Designing a minibinder for a response regulator receiver domain-containing protein

The target is a response regulator receiver domain-containing protein from Maritalea mobilis, and the sequence shown may be one domain of it.

Target sequence: MCMTNFISNSVLIVEDDPFVLMDACDAVASLGVECLVASDCESADSILQSRPCSCALLDFDLKQENSVPIAQQLATQGTPFCFVSGRSKQEILAATGFEAPVFTKPVNYAEIAETLLSST

Starting binder sequence, the first parent: MSMQLMNIQKDLPKRLKGAKTKEEVIQIVKDAMNDVRALLIAQGEPEKDLIAESFETMAKLFQDYIIEQIEEAANN

In silico complex, binder last:
């Protein structure tokens, strides 16, 4: 099997609620995987410029924006991701024209991260 | 994430609940961020900046939340 360069497994979580973010990071840490955190698109972009992530969990609704720009970037890079949202997949598609996997809140962050990591 | 880092992260909301002023909240967060960076340096963590920045993001979200609560209480 051709191996890529050594890269630590990491999960990017984009979320602006500190309590949700703590729960998500605890869940990801329970899998033995590094958790990288951003609360807006600018911060998420900065992290992605520093290193690739193994997958990402994106809250769709952020304080003053949605996370579609980061989702588009991840899709272009071939990085697995999903939206985690109170909105359905159909609502997000209707509002933005962007089709992506969506898990409707409430969610089990460990199960989602595990699913995304195993699809790679 | 080391157990020591997880403990700092889990203790932060508890420390912030005791704060009564914006200045106290800012100082608690600043101290926690300094503690995390010192820990990562002592552990020889090769990705210390990325890990610290993730903690700082979470810490600042808690900071904003608590300051909001303090300001709301002052208006009552």
């Amino acid at each position: 099997m051709c191996m890529t360069n050594f890269i630590s497994n990491s999960v990017l979580i984009v979320e602006d609620d500190p309590f949700v973010l703590m729960d998500a990071c605890d869940a990801v840490a329970s899998l033995g995987v590094e958790c990288l955190v951003a609360s807006d698109c600018e911060s998420a972009d900065s992290i992605l410029q520093s290193r690739p992530c193994s997958c990402a969990l994106l809250d769709f609704d952020l304080k003053q924006e949605n996370s579609v720009p980061i989702a588009q970037q991840l899709a272009t890079q071939g990085t697995p991701f999903c939206f985690v949202s109170g909105r359905s997949k159909q609502e997000i598609l209707a509002a933005t024209g962007f089709e992506a996997p969506v898990f409707t809140k409430p969610v089990n962050y460990a199960e989602i991260a595990e699913t995304l990591l195993s699809s790679t | 994430m080391s157990m020591q880092l997880m403990n700092i992260q889990k203790d932060l909301p508890k420390r912030l609940k005791g704060a009564k002023t914006k200045e106290e909240v800012i100082q608690i967060v600043k101290d926690a961020m300094n503690d995390v960076r010192a820990l990562l340096i002592a552990q020889g963590e090769p990705e210390k900046d990325l890990i610290a920045e993730s903690f700082e993001t979470m810490a600042k979200l808690f900071q904003d939340y608590i300051i909001e609560q303090i300001e709301e209480a002052a208006n009552n």

Every structure and every effect on binding described here was computed, by scoring the interfaces of predicted structures, and none was measured in a laboratory.

What happens when the binder's Asp11, on helix 1, takes the mutation D11E, which keeps the negative charge and lengthens the side chain?

Prediction: D11E is computed to be neutral, leaving affinity about where it was, and the parent sequence is kept. Asp11 has no lasting contact with the target, and neither does Glu11. A likely reason for the flat result is that a side chain with no partner on the target has little to gain or lose from a small change in length.

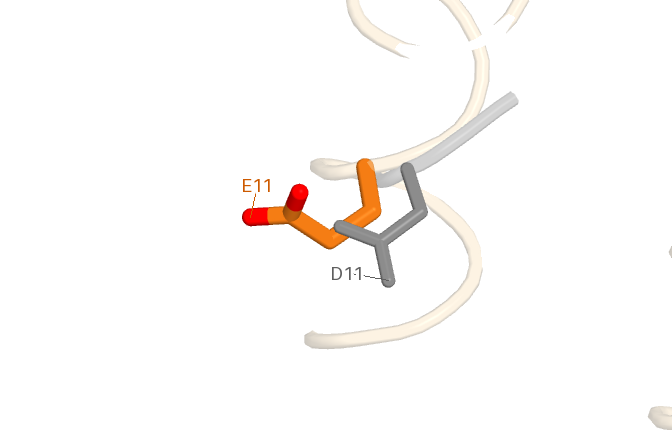
The D11E mutation on the binder, with the old side chain in gray and the new one in orange; no target residue, which would be blue, lies close enough to be drawn. Throughout, dashed lines are the polar contacts of just the one model drawn; the text follows the consensus of the predictions, so the two can differ.

Helix 3 of the binder carries Tyr65. How does the complex respond to Y65W, which swaps one aromatic ring for a larger one?

Prediction: Y65W is expected to reduce affinity, so the parent sequence stays as it is. Tyr65 rests against the target's Phe19, and Trp65 rests against the same residue. The listed contacts therefore do not explain the loss. What can be said is that the bulkier aromatic is not an improvement here, even though it keeps its neighbor.

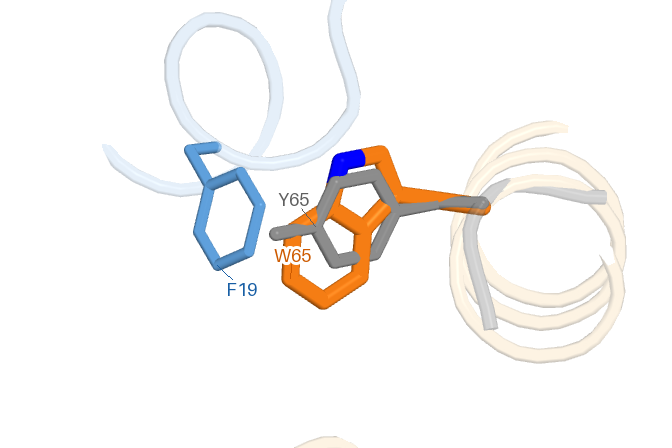
The Y65W mutation beside the target's Phe19.

What does F62Y do, a mutation that adds a single hydroxyl group to a phenylalanine on helix 3?

Prediction: F62Y is predicted to impair binding, and Phe62 remains in the parent sequence. Phe62 touches Pro18, Phe19 and Met22 of the target. Tyr62 keeps Pro18 and Phe19 but loses Met22. The added polar group is probably a poor fit for a position whose neighbors are all nonpolar.

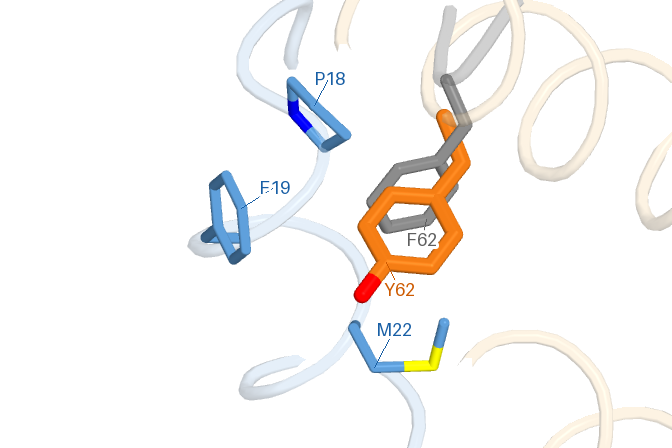
The F62Y mutation near the target's Pro18, Phe19 and Met22.

Next to it in sequence, also on helix 3, is Leu61. What if L61E replaces this nonpolar side chain with an acidic one?

Prediction: L61E is predicted to destabilize the complex by a wide margin, so the mutation is dropped. Leu61 sits against the target's Asp16, Pro18 and Ser39, whereas the model finds no reliable placement for Glu61. One plausible cause is charge: a glutamate here would be brought toward the acidic Asp16, and like charges repel.

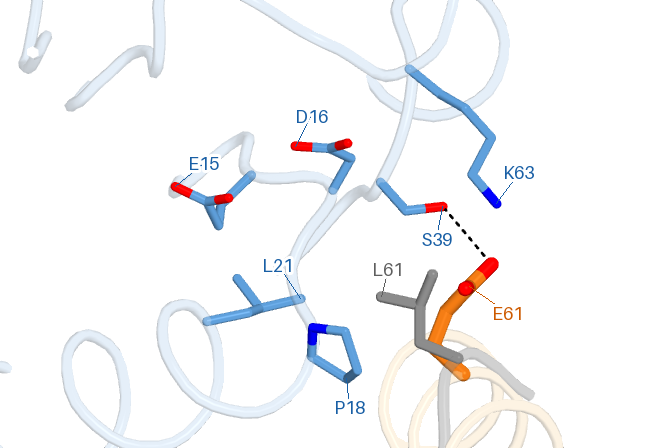
The L61E mutation with the target's Glu15, Asp16, Pro18, Leu21, Ser39 and Lys63.

On helix 1, what is the effect of Q9M, which trades a polar side chain for a nonpolar one of similar length?

Prediction: Q9M is predicted to stabilize the complex, and the gain is large. This mutant becomes the new parent sequence. Gln9 and Met9 both touch the target's Met22, but a nonpolar side chain is likely the better match for that neighbor. Other binder residues gain contacts too: Met1 forms a backbone-to-backbone hydrogen bond with the target's Cys35, Met3 reaches Ala29, and Met6 reaches Met22.

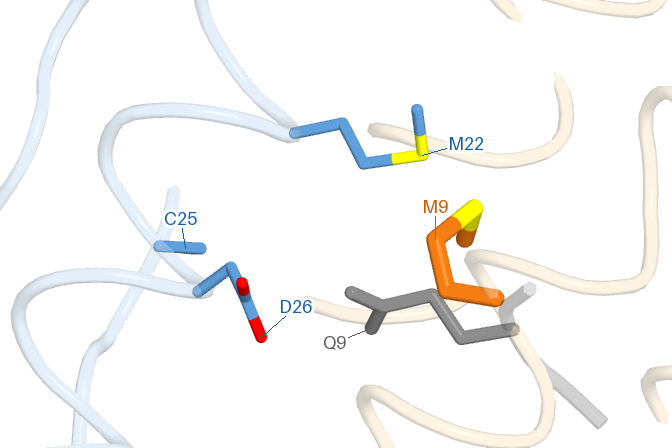
The Q9M mutation near the target's Met22, Cys25 and Asp26.

With Met9 in place, how does the complex take M6Y, which puts an aromatic ring with a hydroxyl group on helix 1?

Prediction: M6Y is strongly disfavored by the calculation, and Met6 is retained. In the parent sequence, Met6 lies against the target's Met22, Cys25 and Asp26. Tyr6 forms a hydrogen bond to Asp26 and touches Ala29, but gives up Met22 and Cys25. Elsewhere, the binder's Met1 loses its backbone hydrogen bond with Cys35, Met3 leaves Ala29 and Lys10 leaves Asp26, while Leu50 gains Ser50. The new hydrogen bond apparently does not make up for the contacts lost.

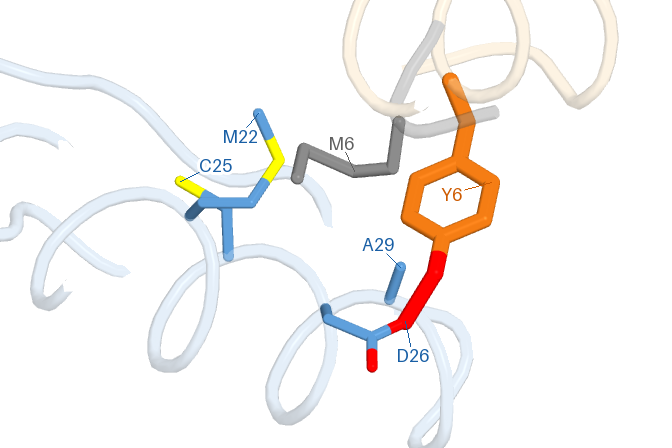
The M6Y mutation with the target's Met22, Cys25, Asp26 and Ala29.

Glu47 lies in a loop of the binder. What follows from E47R, which reverses its charge?

Prediction: E47R is computed to be highly unfavorable, so Glu47 stays. Glu47 forms a salt bridge with the target's Arg51, although the target's acidic Glu34 is also close by. Arg47 reverses the picture, pairing with Glu34 and facing the like charge of Arg51. The contacts that Met1, Met3 and Met6 make with Cys35, Ala29 and Met22 are lost as well. Trading one salt bridge for another appears to be a poor exchange when it sets two positive charges near each other.

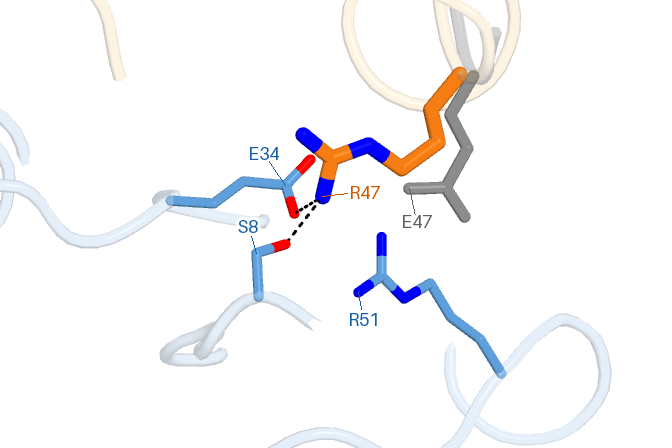
The E47R mutation with the target's Ser8, Glu34 and Arg51.

What does the double mutant M3L + M58L do, with one methionine on helix 1 and another on helix 3 each becoming leucine?

Prediction: M3L + M58L is expected to enhance affinity, and both mutations enter the parent sequence. Leu3 keeps the target's Ala29 but leaves Ser30. Leu58 keeps Leu21 and Met22, and exchanges Cys25 for Pro18. The binder's Met1 also comes to rest against Cys35. Leucine remains nonpolar at both sites, which suits these surroundings, but the two mutations arrive together, so the gain cannot be assigned to either one.

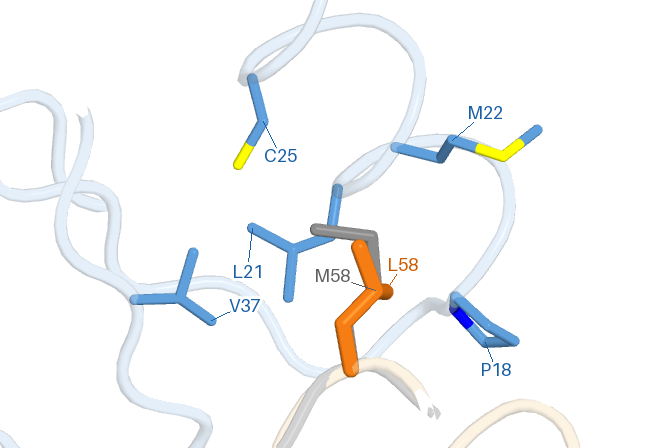
The M58L mutation with the target's Pro18, Leu21, Met22, Cys25 and Val37.

Consider M9F + L58K, which places an aromatic ring on helix 1 and a positive charge on helix 3. How does this pair fare?

Prediction: M9F + L58K is predicted to destabilize the complex severely, and neither mutation is kept. In the parent sequence, Met9 touches the target's Met22, and Leu58 touches Pro18, Leu21 and Met22. The model does not settle on a position for either replacement. A charged lysine is an unlikely match for the nonpolar group around residue 58, but the share due to each mutation remains unknown.

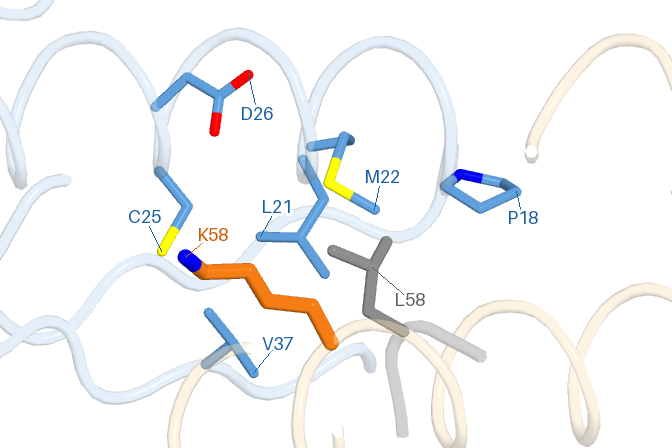
The L58K mutation with the target's Pro18, Leu21, Met22, Cys25, Asp26 and Val37.

The parent sequence now has leucine at positions 3 and 58. Does E47R behave differently in this background?

Prediction: E47R is again expected to reduce affinity greatly, and Glu47 is kept. As before, Arg47 gives up the salt bridge with the target's Arg51 and forms one with Glu34. Met1 of the binder loses both its backbone hydrogen bond and its side-chain contact with Cys35. The repeat suggests that the preference for a negative charge here does not depend on the residues changed in between.

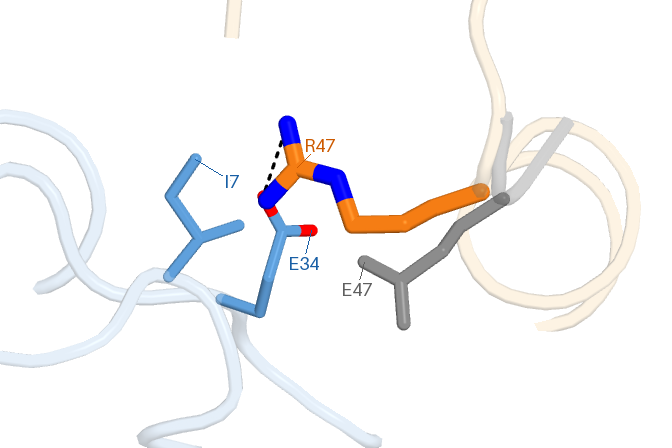
The E47R mutation near the target's Ile7 and Glu34, with the old binder laid onto the new pose.

What if the binder's first residue becomes small and polar while a helix 3 residue becomes large and aromatic, in M1S + T57Y?

Prediction: M1S + T57Y is computed to be strongly unfavorable, so the parent sequence is unchanged. Met1 lies against the target's Cys25, Cys35 and Val37, and its backbone makes hydrogen bonds with Glu34 and Cys35. Thr57 touches Val37 and Ala38. Neither new residue has a dependable modelled position. Serine offers much less nonpolar surface than methionine, which may contribute, but the pair does not show which mutation does the harm.

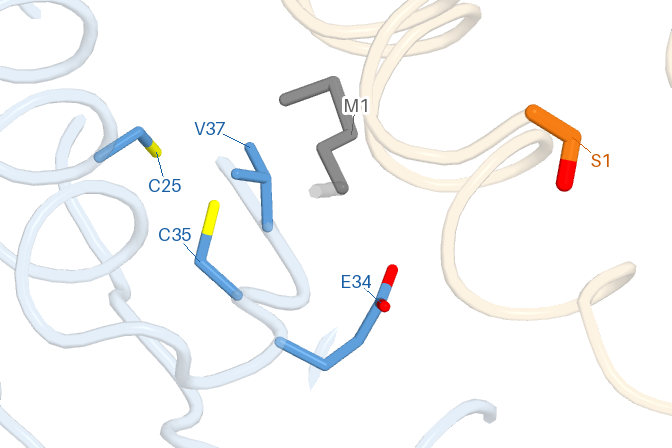
The M1S mutation with the target's Cys25, Glu34, Cys35 and Val37, the variant being laid onto the earlier design's pose.

How does the complex respond to M9L + E47M, which keeps helix 1 nonpolar at position 9 but removes the loop's charge at position 47?

Prediction: M9L + E47M is predicted to impair binding badly, and both parent residues remain. Leu9 and Met47 have no lasting contact with the target, so the touch on Met22 and the salt bridge with Arg51 both disappear. The whole binder shifts in the model, and the contacts of Met1 with Cys35 and of Leu50 with Leu36 and Ile47 go too. Methionine cannot replace glutamate's charge, a probable part of the loss, though the effect of M9L is not separated.

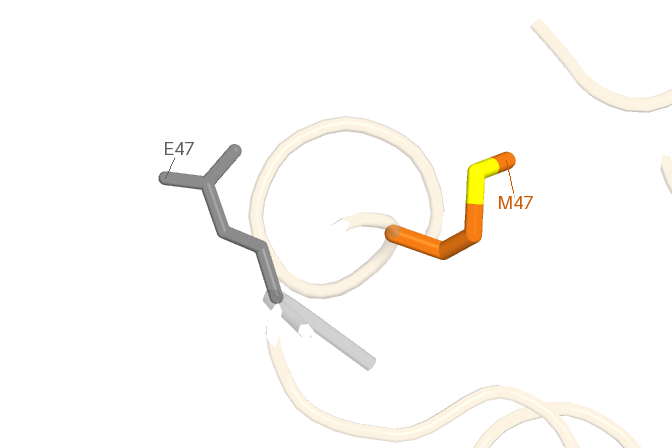
The E47M mutation, with the old binder laid onto the new pose and no target residue close enough to be drawn.

What becomes of the binder under E47Q + F62D, which neutralizes the loop glutamate and puts an acid in place of the phenylalanine on helix 3?

Prediction: E47Q + F62D is heavily disfavored by the calculation, and the parent sequence stands. Glu47 has its salt bridge with the target's Arg51, and Phe62 has its nonpolar neighbors Pro18, Phe19 and Met22. The model gives neither Gln47 nor Asp62 a trustworthy position. A charged aspartate is a poor chemical match for those three neighbors, but losing the charge at position 47 could matter as well, and the pair leaves this open.

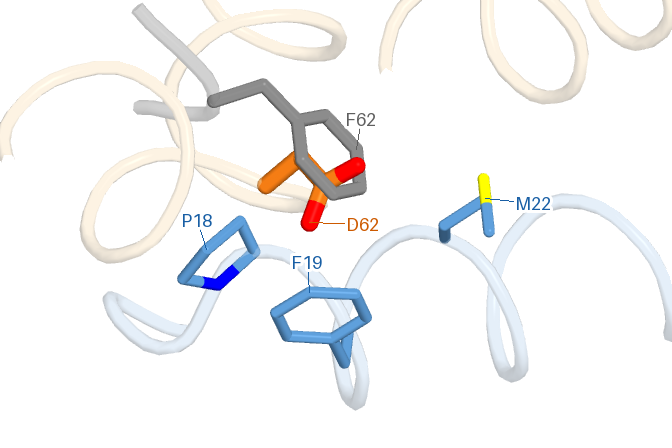
The F62D mutation with the target's Pro18, Phe19 and Met22, the variant being laid onto the earlier design's pose.

On helix 1, what does L3M + P13A do, restoring methionine at one site and trimming a proline to alanine at the other?

Prediction: L3M + P13A is expected to leave affinity essentially unchanged, and neither mutation is carried forward. Met3 touches the target's Ala29 and Ser30, where Leu3 touches only Ala29. Pro13 has a marginal contact with Met22, and Ala13 has none. Met9 and Lys10 of the binder also lose Met22. The level result may be a balance of small effects, or neither mutation may matter much; the pair cannot tell these apart.

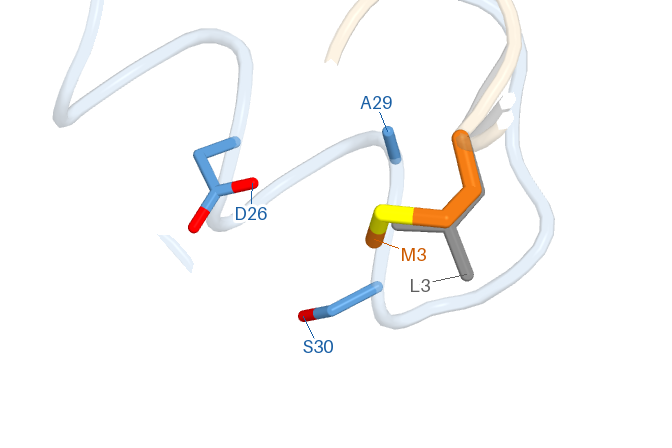
The L3M mutation with the target's Asp26, Ala29 and Ser30.

Met1 can also be changed alone. What does M1K do at the start of the binder?

Prediction: M1K is predicted to destabilize the complex, so Met1 is kept. Lys1 holds none of the parent's contacts: the nonpolar touches on the target's Cys25, Cys35 and Val37 are gone, as are the backbone hydrogen bonds with Glu34 and Cys35. A positively charged side chain is probably less at home than methionine among those neighbors.

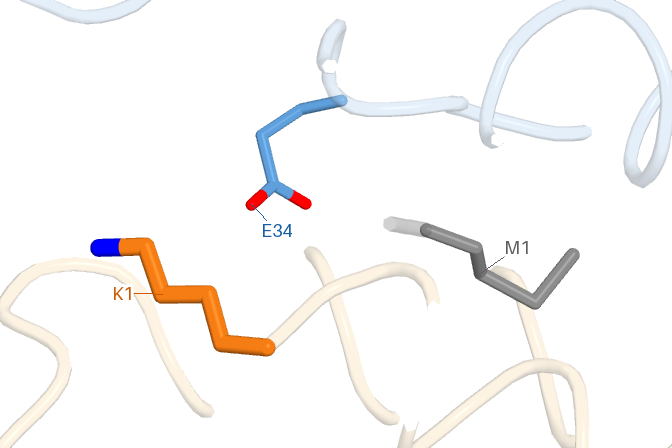
The M1K mutation near the target's Glu34, with the old binder laid onto the new pose.

How does E47K + F62I perform, with a positive charge in the loop and a nonpolar but non-aromatic residue on helix 3?

Prediction: E47K + F62I is computed to be very unfavorable, and the parent sequence is retained. Lys47 faces the like charge of the target's Arg51 instead of pairing with it. Ile62 keeps Met22 but loses Pro18 and Phe19. The binder's Met1 loses its backbone hydrogen bond with Cys35, and Leu50 leaves Ile47. Charge repulsion is a reasonable part of the explanation, though the cost of F62I alone is not known.

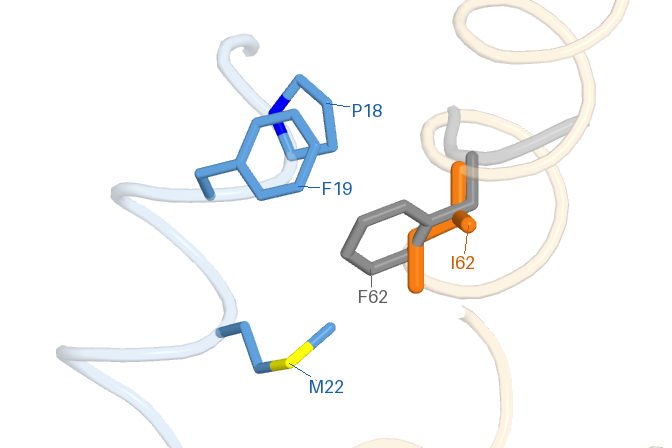
The F62I mutation with the target's Pro18, Phe19 and Met22.

What is the effect of P13Y, which gives helix 1 an aromatic side chain at position 13?

Prediction: P13Y is predicted to improve binding, and this mutant becomes the parent sequence. Pro13 makes only a glancing contact with the target's Met22, whereas Tyr13 rests against Phe19. Contact between two aromatic side chains is a likely source of the gain. It comes even though Met9 and Lys10 of the binder lose their contacts with Met22.

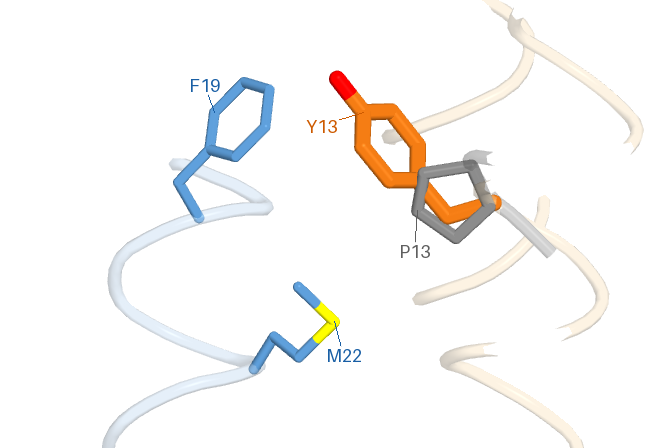
The P13Y mutation with the target's Phe19 and Met22.

With Tyr13 included, what does S2N do in the loop at the start of the binder, where one small polar residue replaces another?

Prediction: S2N makes no real difference to the computed affinity, and Ser2 is kept. Ser2 only grazes the target's Ala29, and Asn2 grazes Ala29 and Glu34. Contacts this slight probably contribute little either way.

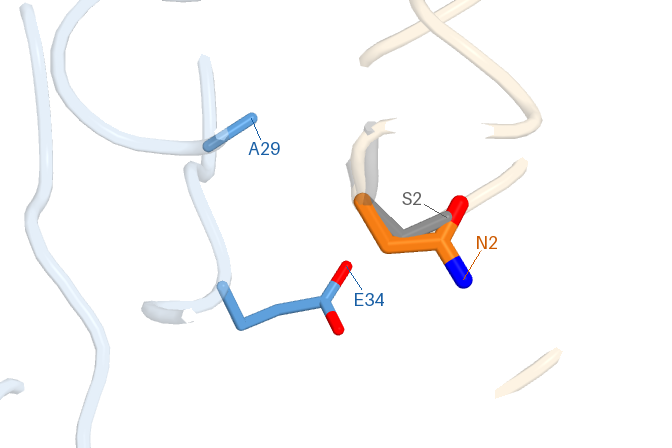
The S2N mutation near the target's Ala29 and Glu34.

The best design overall is the P13Y mutant, which carries Q9M, M3L, M58L and P13Y together. It is predicted to bind far better than the starting design, and its modelled interface is confident.

Final binder sequence: MSLQLMNIMKDLYKRLKGAKTKEEVIQIVKDAMNDVRALLIAQGEPEKDLIAESFETLAKLFQDYIIEQIEEAANN

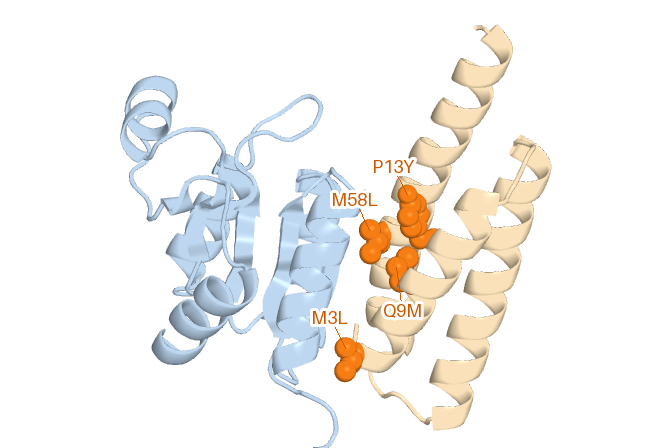
The whole final complex, with the target in pale blue, the binder in pale orange, and the side chains that differ from the start shown as orange spheres.

What does this target want from a binder? Along helix 3, the predictions favor a nonpolar face toward the target's Pro18, Phe19, Leu21 and Met22. Phe62 is best left alone: tyrosine is worse there, and aspartate and isoleucine appear only in pairs that fail. Leu61 should stay nonpolar, since glutamate is very costly. Leucine suits position 58, while lysine there belongs to a poor pair. Tyr65 is preferred to tryptophan, for reasons the contacts do not show.

On helix 1, methionine at position 9 is strongly favored over glutamine, although its contact with Met22 is absent from the final model. Methionine at position 6 is far better than tyrosine. Tyrosine at position 13 brings a useful contact with Phe19. At position 3, leucine and methionine are not clearly distinguished.

At the start of the binder, Met1 combines nonpolar contact with backbone hydrogen bonding beside the target's Cys35, and lysine loses both. In the loop, position 47 calls for a negative charge to pair with Arg51. Arginine fails there in two backgrounds, and every pair that replaces this glutamate also does badly.

Some positions remain open. Leu50 and Ser54, whose side chain hydrogen-bonds to the backbone of Val37, are part of the final interface but were never varied, and Thr57 was changed only alongside Met1. Overall, the predictions favor nonpolar side chains against the nonpolar helix surface and an acid opposite Arg51. They advise against placing charges in the nonpolar patch, or a positive charge near Arg51.